The target was an acylphosphatase from Thermodesulfobium, a small enzyme of a family that hydrolyzes acyl phosphates. Its site took in a glycine-rich loop, the helix following it and the nearby end of the chain. The binder was a 90-residue minibinder.

Target sequence: MTLYAKVIGKVQGVYFRAFTQKIARELDLRGTVRNLSDGSVEVVAVGEEEKINKLIKELKKGSPGSKVIDIEIKKDKHDLDFEDFKIVY

Starting binder: MLSLAEAEDLLARYGFTEISEDDVDVVIIEKKYGLDAGQVYRKGNYYALIAAFEDPDSSDPNDLLFYLLIFYVDGDEIELVKAYKLPRPQ

The predicted pose of the binder on its target:
């Protein structure tokens, strides 16, 4: 299963990408996280649906300095091919 | 070891000024070294980034490691000059 998430709020400059990478790796998820030019954070995560749902819950909590206002979520049954979970630029 | 607040105060005393984390050179540095920088500062050709890394010895996503990283940038050349480990911010 592939998650496409757009995290909206005070989520840039607050170490949200490192927080997301750590959670995703602990959940054995692969994919990417990056800052978008509109101030949001994009998360693409591939793995088991149960683990993806846990990631969504942690993203809603956010990093200590963040304020998550909304998350736009799209799920796809097809698995994209990623080897690791990386911060992209 | 300096606290985060002491590190920021010292940077200000040395003439560093805070800049945007989406600065073009900052993004280039982040990409080259795989960083997540929160506060970023500049003095001339020097860039000071406070960056977070995962802690390989902890499973807690809130147990990030924080470093003050000093880079020298000259045209296309980027050099990591110094790294200081910081305590976790509050």
């Amino acid at each position: 299963m592939t998650l496409y998430a757009k995290v909206i709020g005070k989520v840039q400059g607050v170490y949200f990408r490192a927080f997301t990478q750590k959670i995703a790796r602990e959940l054995d998820l692969r994919g990417t996280v990056r800052n978008l030019s509109d101030g949001s954070v994009e998360v693409v995560a591939v793995g088991e649906e149960e683990k993806i749902n846990k990631l969504i819950k942690e993203l809603k909590k956010g990093s200590p300095g963040s304020k998550v206002i909304d998350i736009e979520i799209k799920k796809d049954k097809h698995d994209l091919d990623f080897e690791d979970f990386k911060i992209v630029y | 070891m300096l606290s985060l607040a002491e590190a920021e105060d010292l940077l200000a005393r040395y003439g560093f000024t805070e800049i945007s984390e989406d600065d073009v050179d900052v993004v280039i540095i982040e990409k080259k070294y795989g960083l997540d920088a929160g506060q970023v500062y500049r003095k001339g050709n020097y860039y000071a980034l406070i960056a977070a890394f995962e802690d390989p010895d902890s499973s807690d996503p809130n147990d990030l490691l924080f470093y003050l990283l000093i880079f020298y940038v000259d045209g296309d050349e980027i050099e990591l000059v110094k790294a200081y480990k910081l305590p976790r911010p509050q």

All structures and binding outcomes here were computed, not measured. The starting design served as the running best until a mutant outdid it.

The E30A mutant's predicted grip on the target was looser than before. In the binder's second helix, Glu30 had formed a salt bridge with target Arg17. Alanine kept the packing and backbone hydrogen bond to target Tyr89 but could not pair with the arginine. Binder Glu21 took up a salt bridge to Arg17, apparently without making good the loss.

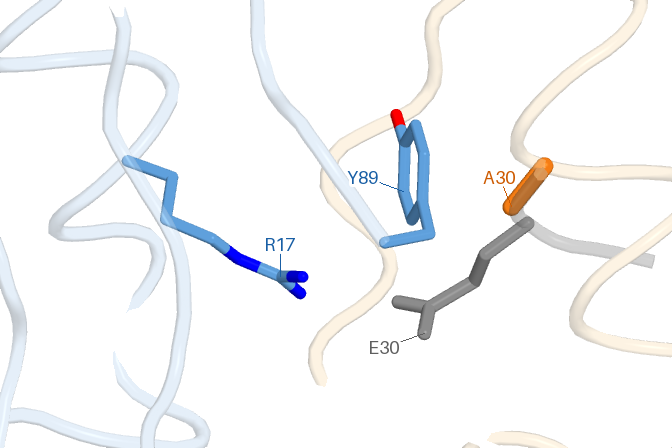
E30A beside target Arg17 and Tyr89, with the old side chain in gray, the new one in orange and target residues in blue. Each close-up shows one of several predicted models, with close polar atoms joined by dashes; the description keeps to bonds found in a majority of the models.

E30R was predicted to be strongly destabilizing for binding. The mutant could not be placed reliably on the target, so there were no new contacts to read. The likely trouble was a positive charge facing target Arg17, where glutamate had supplied a negative one.

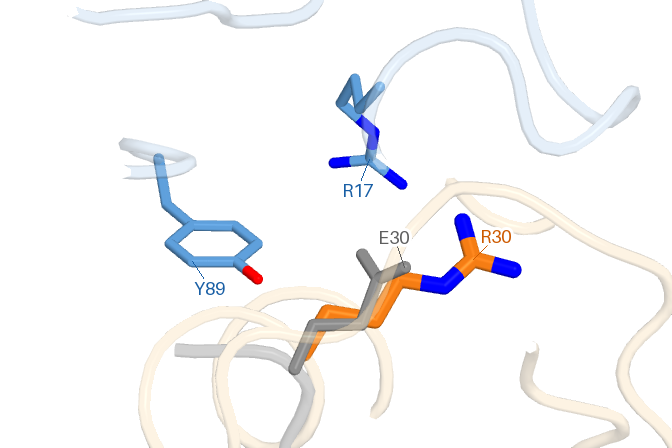
E30R laid onto the earlier design's pose, with target Arg17 and Tyr89.

Against the target, the F66M form was predicted to perform on a par with the running best, and it was not kept. Methionine packed against target Tyr15 from the binder's third strand, as phenylalanine had, although binder Gln39 and Ile50 lost their hydrogen bonds to that tyrosine. A flexible hydrophobic side chain seemed an adequate substitute for the ring.

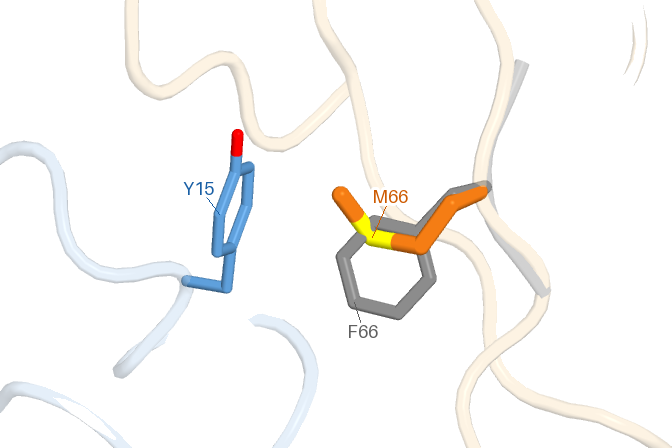
F66M beside target Tyr15.

With I50M, modelled binding came out stronger than for the running best, and the mutation was carried forward. Ile50, in the binder's second strand, had made a backbone hydrogen bond to target Tyr15, whereas methionine only grazed that residue. Some hydrogen bonds elsewhere also disappeared, but binder Asn62 now packed against target Lys22 and Glu26, and binder Leu64 against Lys22. The benefit may have been indirect, through a better seating on the target helix.

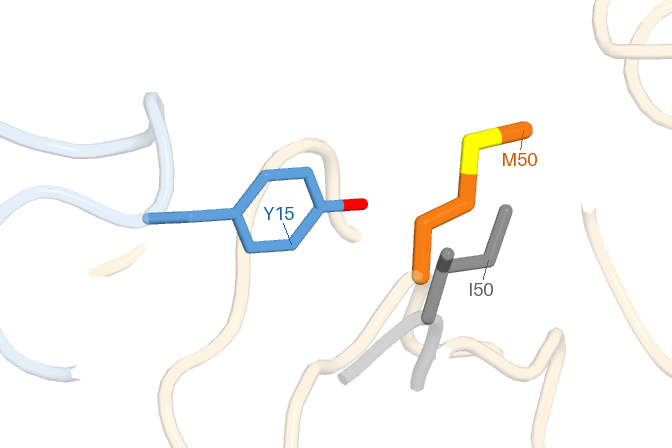
I50M beside target Tyr15.

The computed verdict on A51L was greatly reduced binding. At this second-strand position, both alanine and leucine made only marginal contact with target Tyr15. Several backbone hydrogen bonds appeared elsewhere, while binder Asn62 came away from target Lys22 and Glu26. The larger side chain may have crowded the binder's own structure.

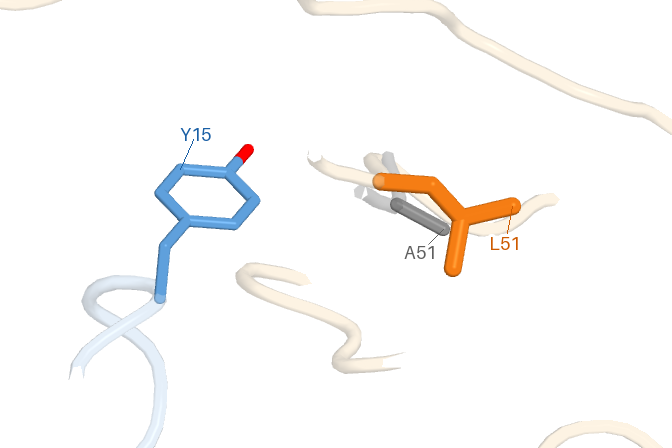
A51L beside target Tyr15.

V40A gave a looser predicted grip than the running best. Neither valine nor alanine at this position in the binder's first strand made lasting contact with the target. Even so, binder Asn62 and Leu64 lost their packing on target Lys22, while other contacts formed. Valine suits a strand better than alanine does, so it may have helped support the binding surface.

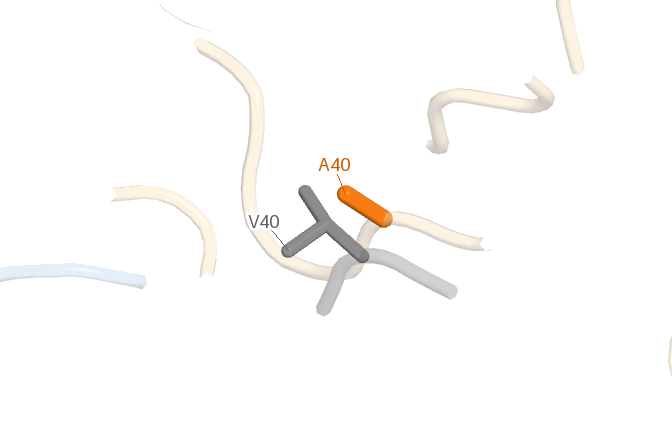
V40A, with no target residue close enough to be drawn.

D36F was computed to be destabilizing for binding. From the binder's first strand, Asp36 had packed against target Tyr15, Arg17 and Ala18, formed a salt bridge with Arg17, and hydrogen-bonded to the backbone of Phe16, Arg17 and Ala18. A carboxylate is well suited to the exposed amide groups at the start of a helix. Phenylalanine kept only the packing on Ala18, the pose shifted, and binder Glu30 lost its own salt bridge to Arg17.

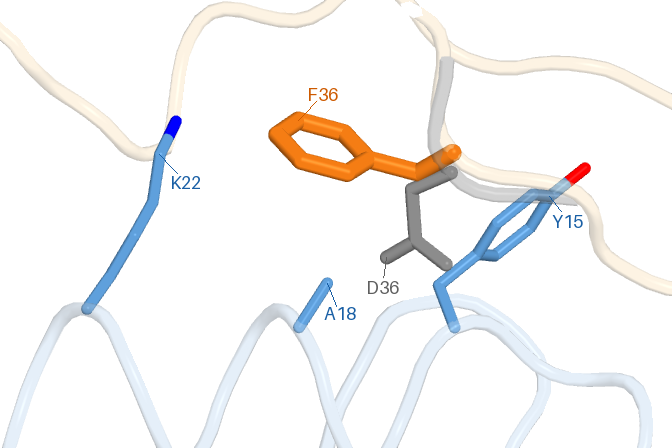
D36F with the old binder laid onto the new pose, showing target Tyr15, Ala18 and Lys22.

The L35P form was predicted to perform far worse than the running best. Leu35, in a binder loop, had made a backbone hydrogen bond to target Tyr89, and the mutant gave no trustworthy pose. Proline lacks an amide hydrogen, restricts the backbone and removes leucine's side chain, any of which could have disturbed the loop leading into binder Asp36.

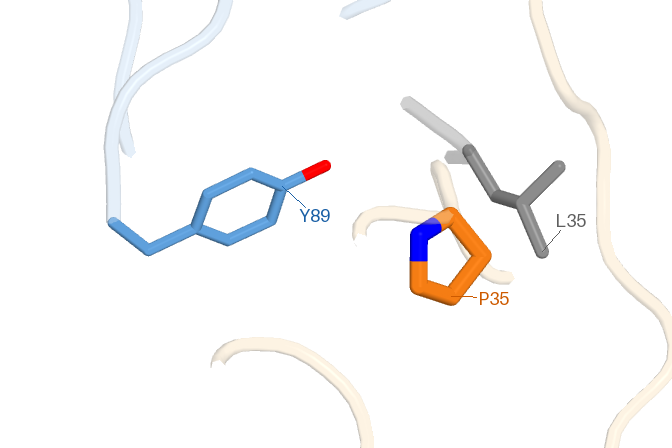
L35P beside target Tyr89.

With L64F, predicted binding came out weaker. Leu64, in the binder's third strand, had packed against target Ala18 and Lys22, and phenylalanine reached Phe19 as well. However, binder Asn62 lost its packing on target Lys22 and Glu26, and binder Glu21 left target Gln12. The ring may have won local contact at the expense of the wider fit.

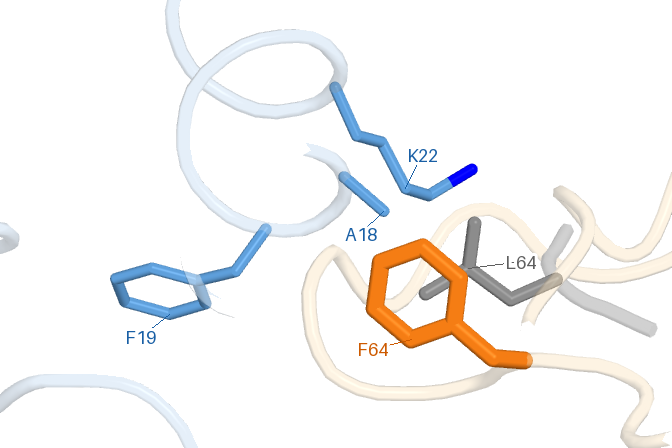
L64F with the old binder laid onto the new pose, showing target Ala18, Phe19 and Lys22.

For A51R, the modelled verdict was sharply reduced binding. Binder Ala51 had only brushed target Tyr15, yet with arginine no reliable complex emerged. Since leucine had also fared badly here, size was a more likely common cause than charge.

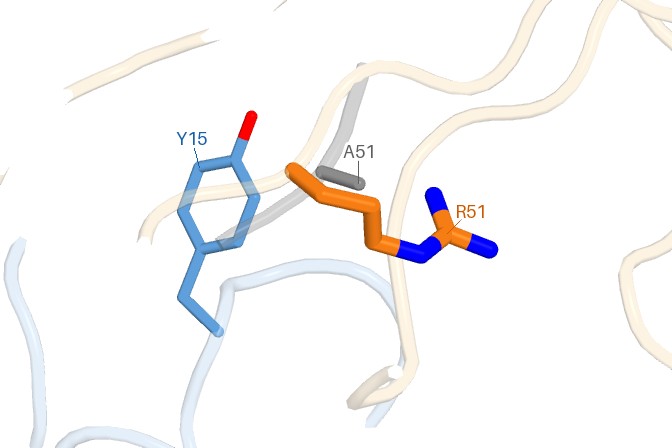
A51R laid onto the earlier design's pose, with target Tyr15.

The G34M mutant's grip was predicted to be looser than that of the running best. In this binder loop, methionine made no more than the glancing contact with target Tyr89 that glycine had, and binder Leu64 lost its packing on target Lys22. The contacts explained little, though the loop may have needed glycine's backbone freedom.

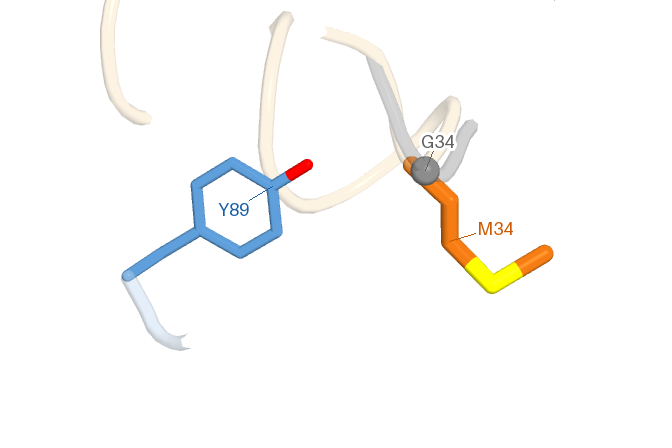
G34M beside target Tyr89.

D22Q was predicted to be stabilizing for binding, and it joined I50M in the running best. Asp22, in a binder loop, had made no persistent contact with the target. Glutamine hydrogen-bonded to target Gln12 and to the backbone of Ser37, and packed against that serine. Its extra methylene and an amide able to donate as well as accept hydrogen bonds probably suited this polar edge. Removing a negative charge near target Asp38 may also have helped.

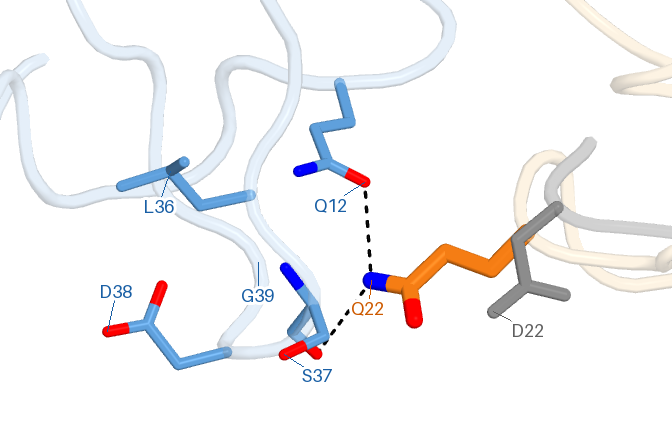
D22Q among target Gln12, Leu36, Ser37, Asp38 and Gly39.

Against the target, the L64I form did better than the running best in the prediction, and it too was carried forward. Binder Leu64 had packed on target Ala18, whereas isoleucine made no consistent target contact, and binder Asn62 gained a hydrogen bond to the backbone of target Lys22. Taken with the phenylalanine result, this suggested that a compact, strand-favoring residue here let the neighboring loop settle against the target helix.

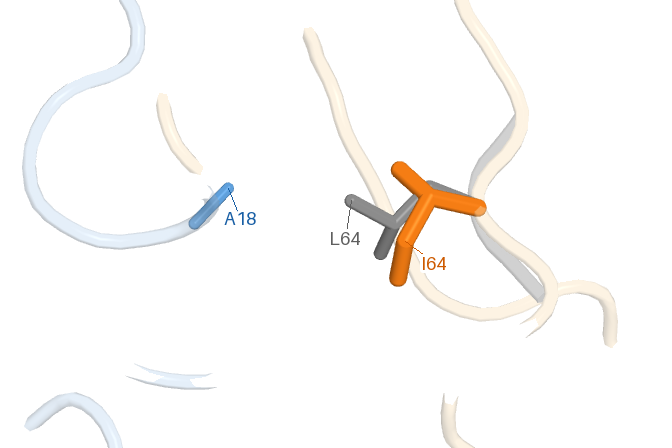
L64I beside target Ala18.

With D36F, now made in the updated running best, computed binding came out much weaker. Binder Asp36 had still held the salt bridge to target Arg17 and the hydrogen bonds to the backbone of Arg17 and Ala18. Phenylalanine could supply none of these, and this time no dependable pose was found. The gains elsewhere evidently could not stand in for the aspartate.

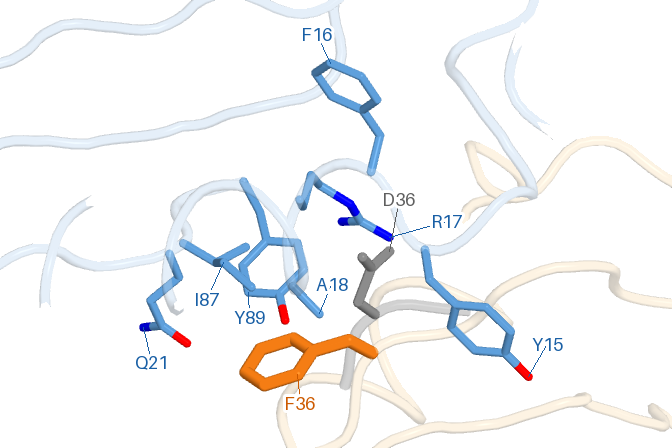
D36F among target Tyr15, Phe16, Arg17, Ala18, Gln21, Ile87 and Tyr89.

The predicted verdict on Q22Y was much reduced binding. At this binder loop position, tyrosine kept a hydrogen bond to target Gln12 and packed against it, but gave up glutamine's hydrogen bond and packing with target Ser37. Binder Asn62 also lost its hydrogen bond to the backbone of target Lys22 and its packing on Arg25. A rigid ring apparently could not bridge Gln12 and Ser37 as the slender amide had.

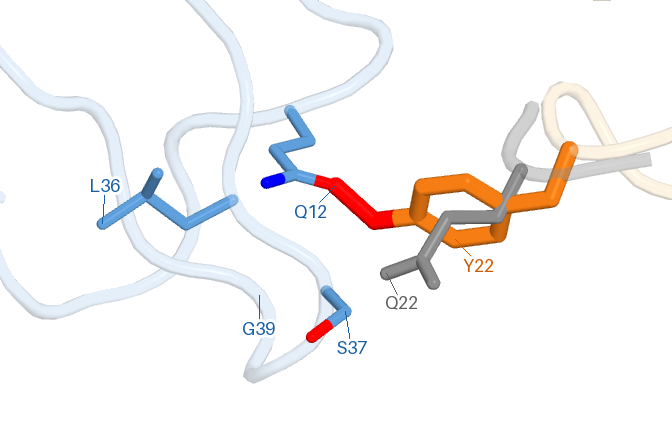
Q22Y among target Gln12, Leu36, Ser37 and Gly39.

The F66Y mutant's modelled grip was no tighter or looser than before, so the running best kept Phe66. Tyrosine packed against target Tyr15 just as phenylalanine had, and its hydroxyl added no new contact. As with methionine, a sizeable nonpolar surface seemed to be enough.

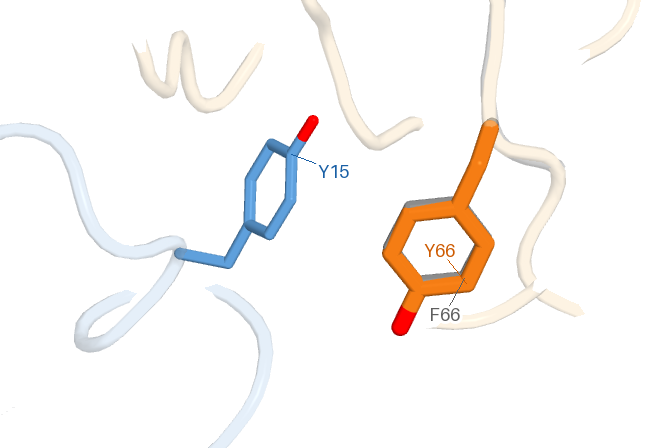
F66Y beside target Tyr15.

L35F was computed to be severely destabilizing for binding. The loop's backbone hydrogen bond to target Tyr89 survived, but binder Glu30 lost its own to that residue, and binder Asn62 lost its hydrogen bond to the target Lys22 backbone and its packing on Arg25. With both proline and phenylalanine faring badly, leucine's shape probably mattered for holding this part of the binder in place.

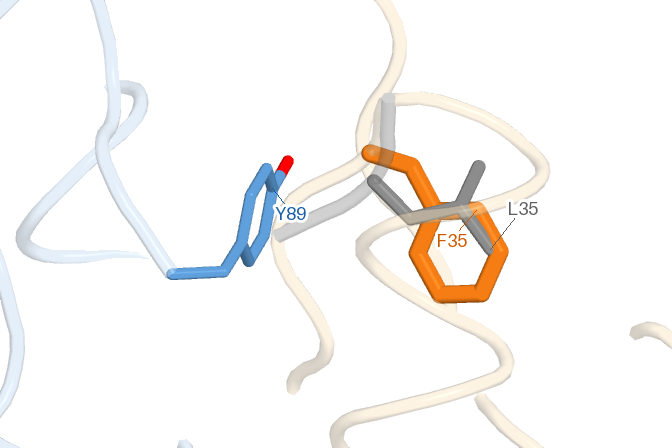
L35F beside target Tyr89.

The E30Q form was expected to bind less well than the running best. Glutamine still packed on target Tyr89, but the backbone hydrogen bond to it was gone, and the salt bridge with target Arg17 became a neutral hydrogen bond. Binder Asn62 also lost contacts with target Lys22 and Arg25. Because glutamine is nearly the same shape as glutamate, this pointed to the charge, in agreement with the alanine and arginine mutants.

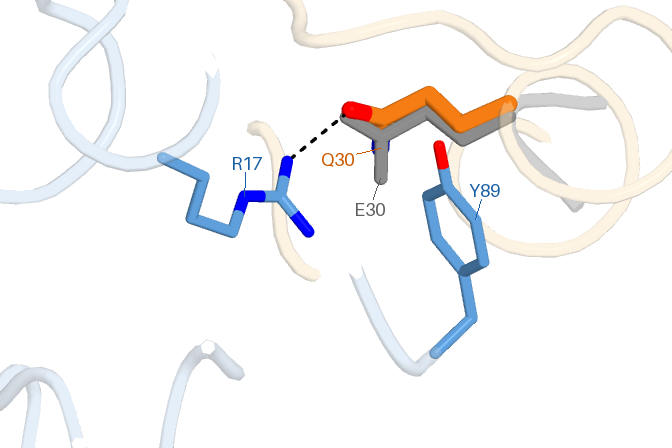
E30Q beside target Arg17 and Tyr89.

With P89F, predicted binding came out weaker than for the running best. Pro89, in the binder's C-terminal tail, had packed against target Tyr15 and Pro64, and phenylalanine kept only Tyr15. Binder Met50 gained a backbone hydrogen bond to that tyrosine, while binder Asn62 lost its bond to the target Lys22 backbone. The small, rigid proline probably fitted against Tyr15 and Pro64 together more easily.

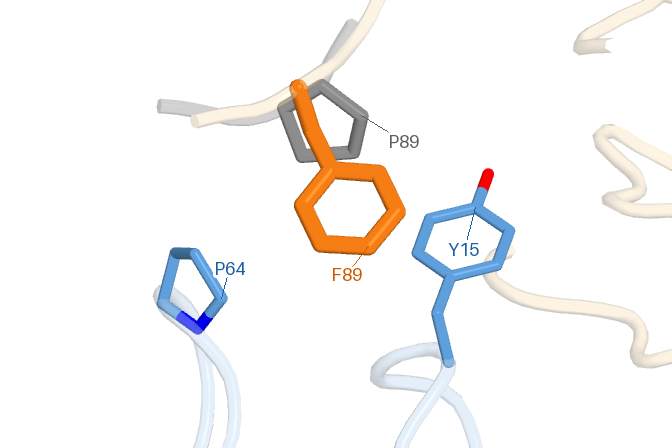
P89F beside target Tyr15 and Pro64.

The best design overall carried I50M, D22Q and L64I. It was predicted to bind far better than the starting design, with a confidently modelled interface.

Final binder: MLSLAEAEDLLARYGFTEISEQDVDVVIIEKKYGLDAGQVYRKGNYYALMAAFEDPDSSDPNDILFYLLIFYVDGDEIELVKAYKLPRPQ

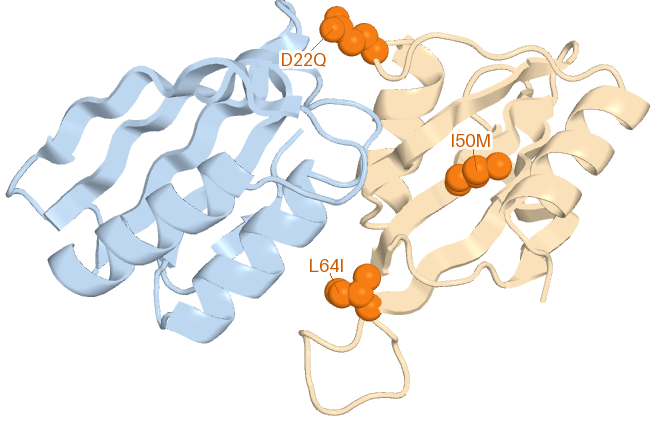
The whole final complex, with the target in pale blue, the binder in pale orange and the side chains that differ from the start as orange spheres.

The predictions favored a binder that met target Arg17 with acidic side chains: glutamate at binder position 30, and aspartate at 36, where it also bonded to the backbone at the start of the target helix. Target Tyr15 was best served by nonpolar packing, from binder Ala52, Pro89 and position 66, where phenylalanine, methionine and tyrosine did about equally well. Target Tyr89 was held by binder Glu30, Lys31 and the backbone of Leu35.

At one edge, the models preferred glutamine at binder position 22, linking target Gln12 and Ser37. At the other, binder Asn62 lay against target Lys22 and Arg25, and binder Glu54 paired with Arg25, though neither was tested by mutation. Methionine at binder position 50 and isoleucine at 64 appeared to help indirectly, and many poorer mutants loosened Asn62's contacts. The predictions argued against removing or reversing the charges facing Arg17, putting aromatic rings at binder positions 22, 35, 36, 64 or 89, enlarging Gly34 or Ala51, trimming Val40, or placing proline at 35.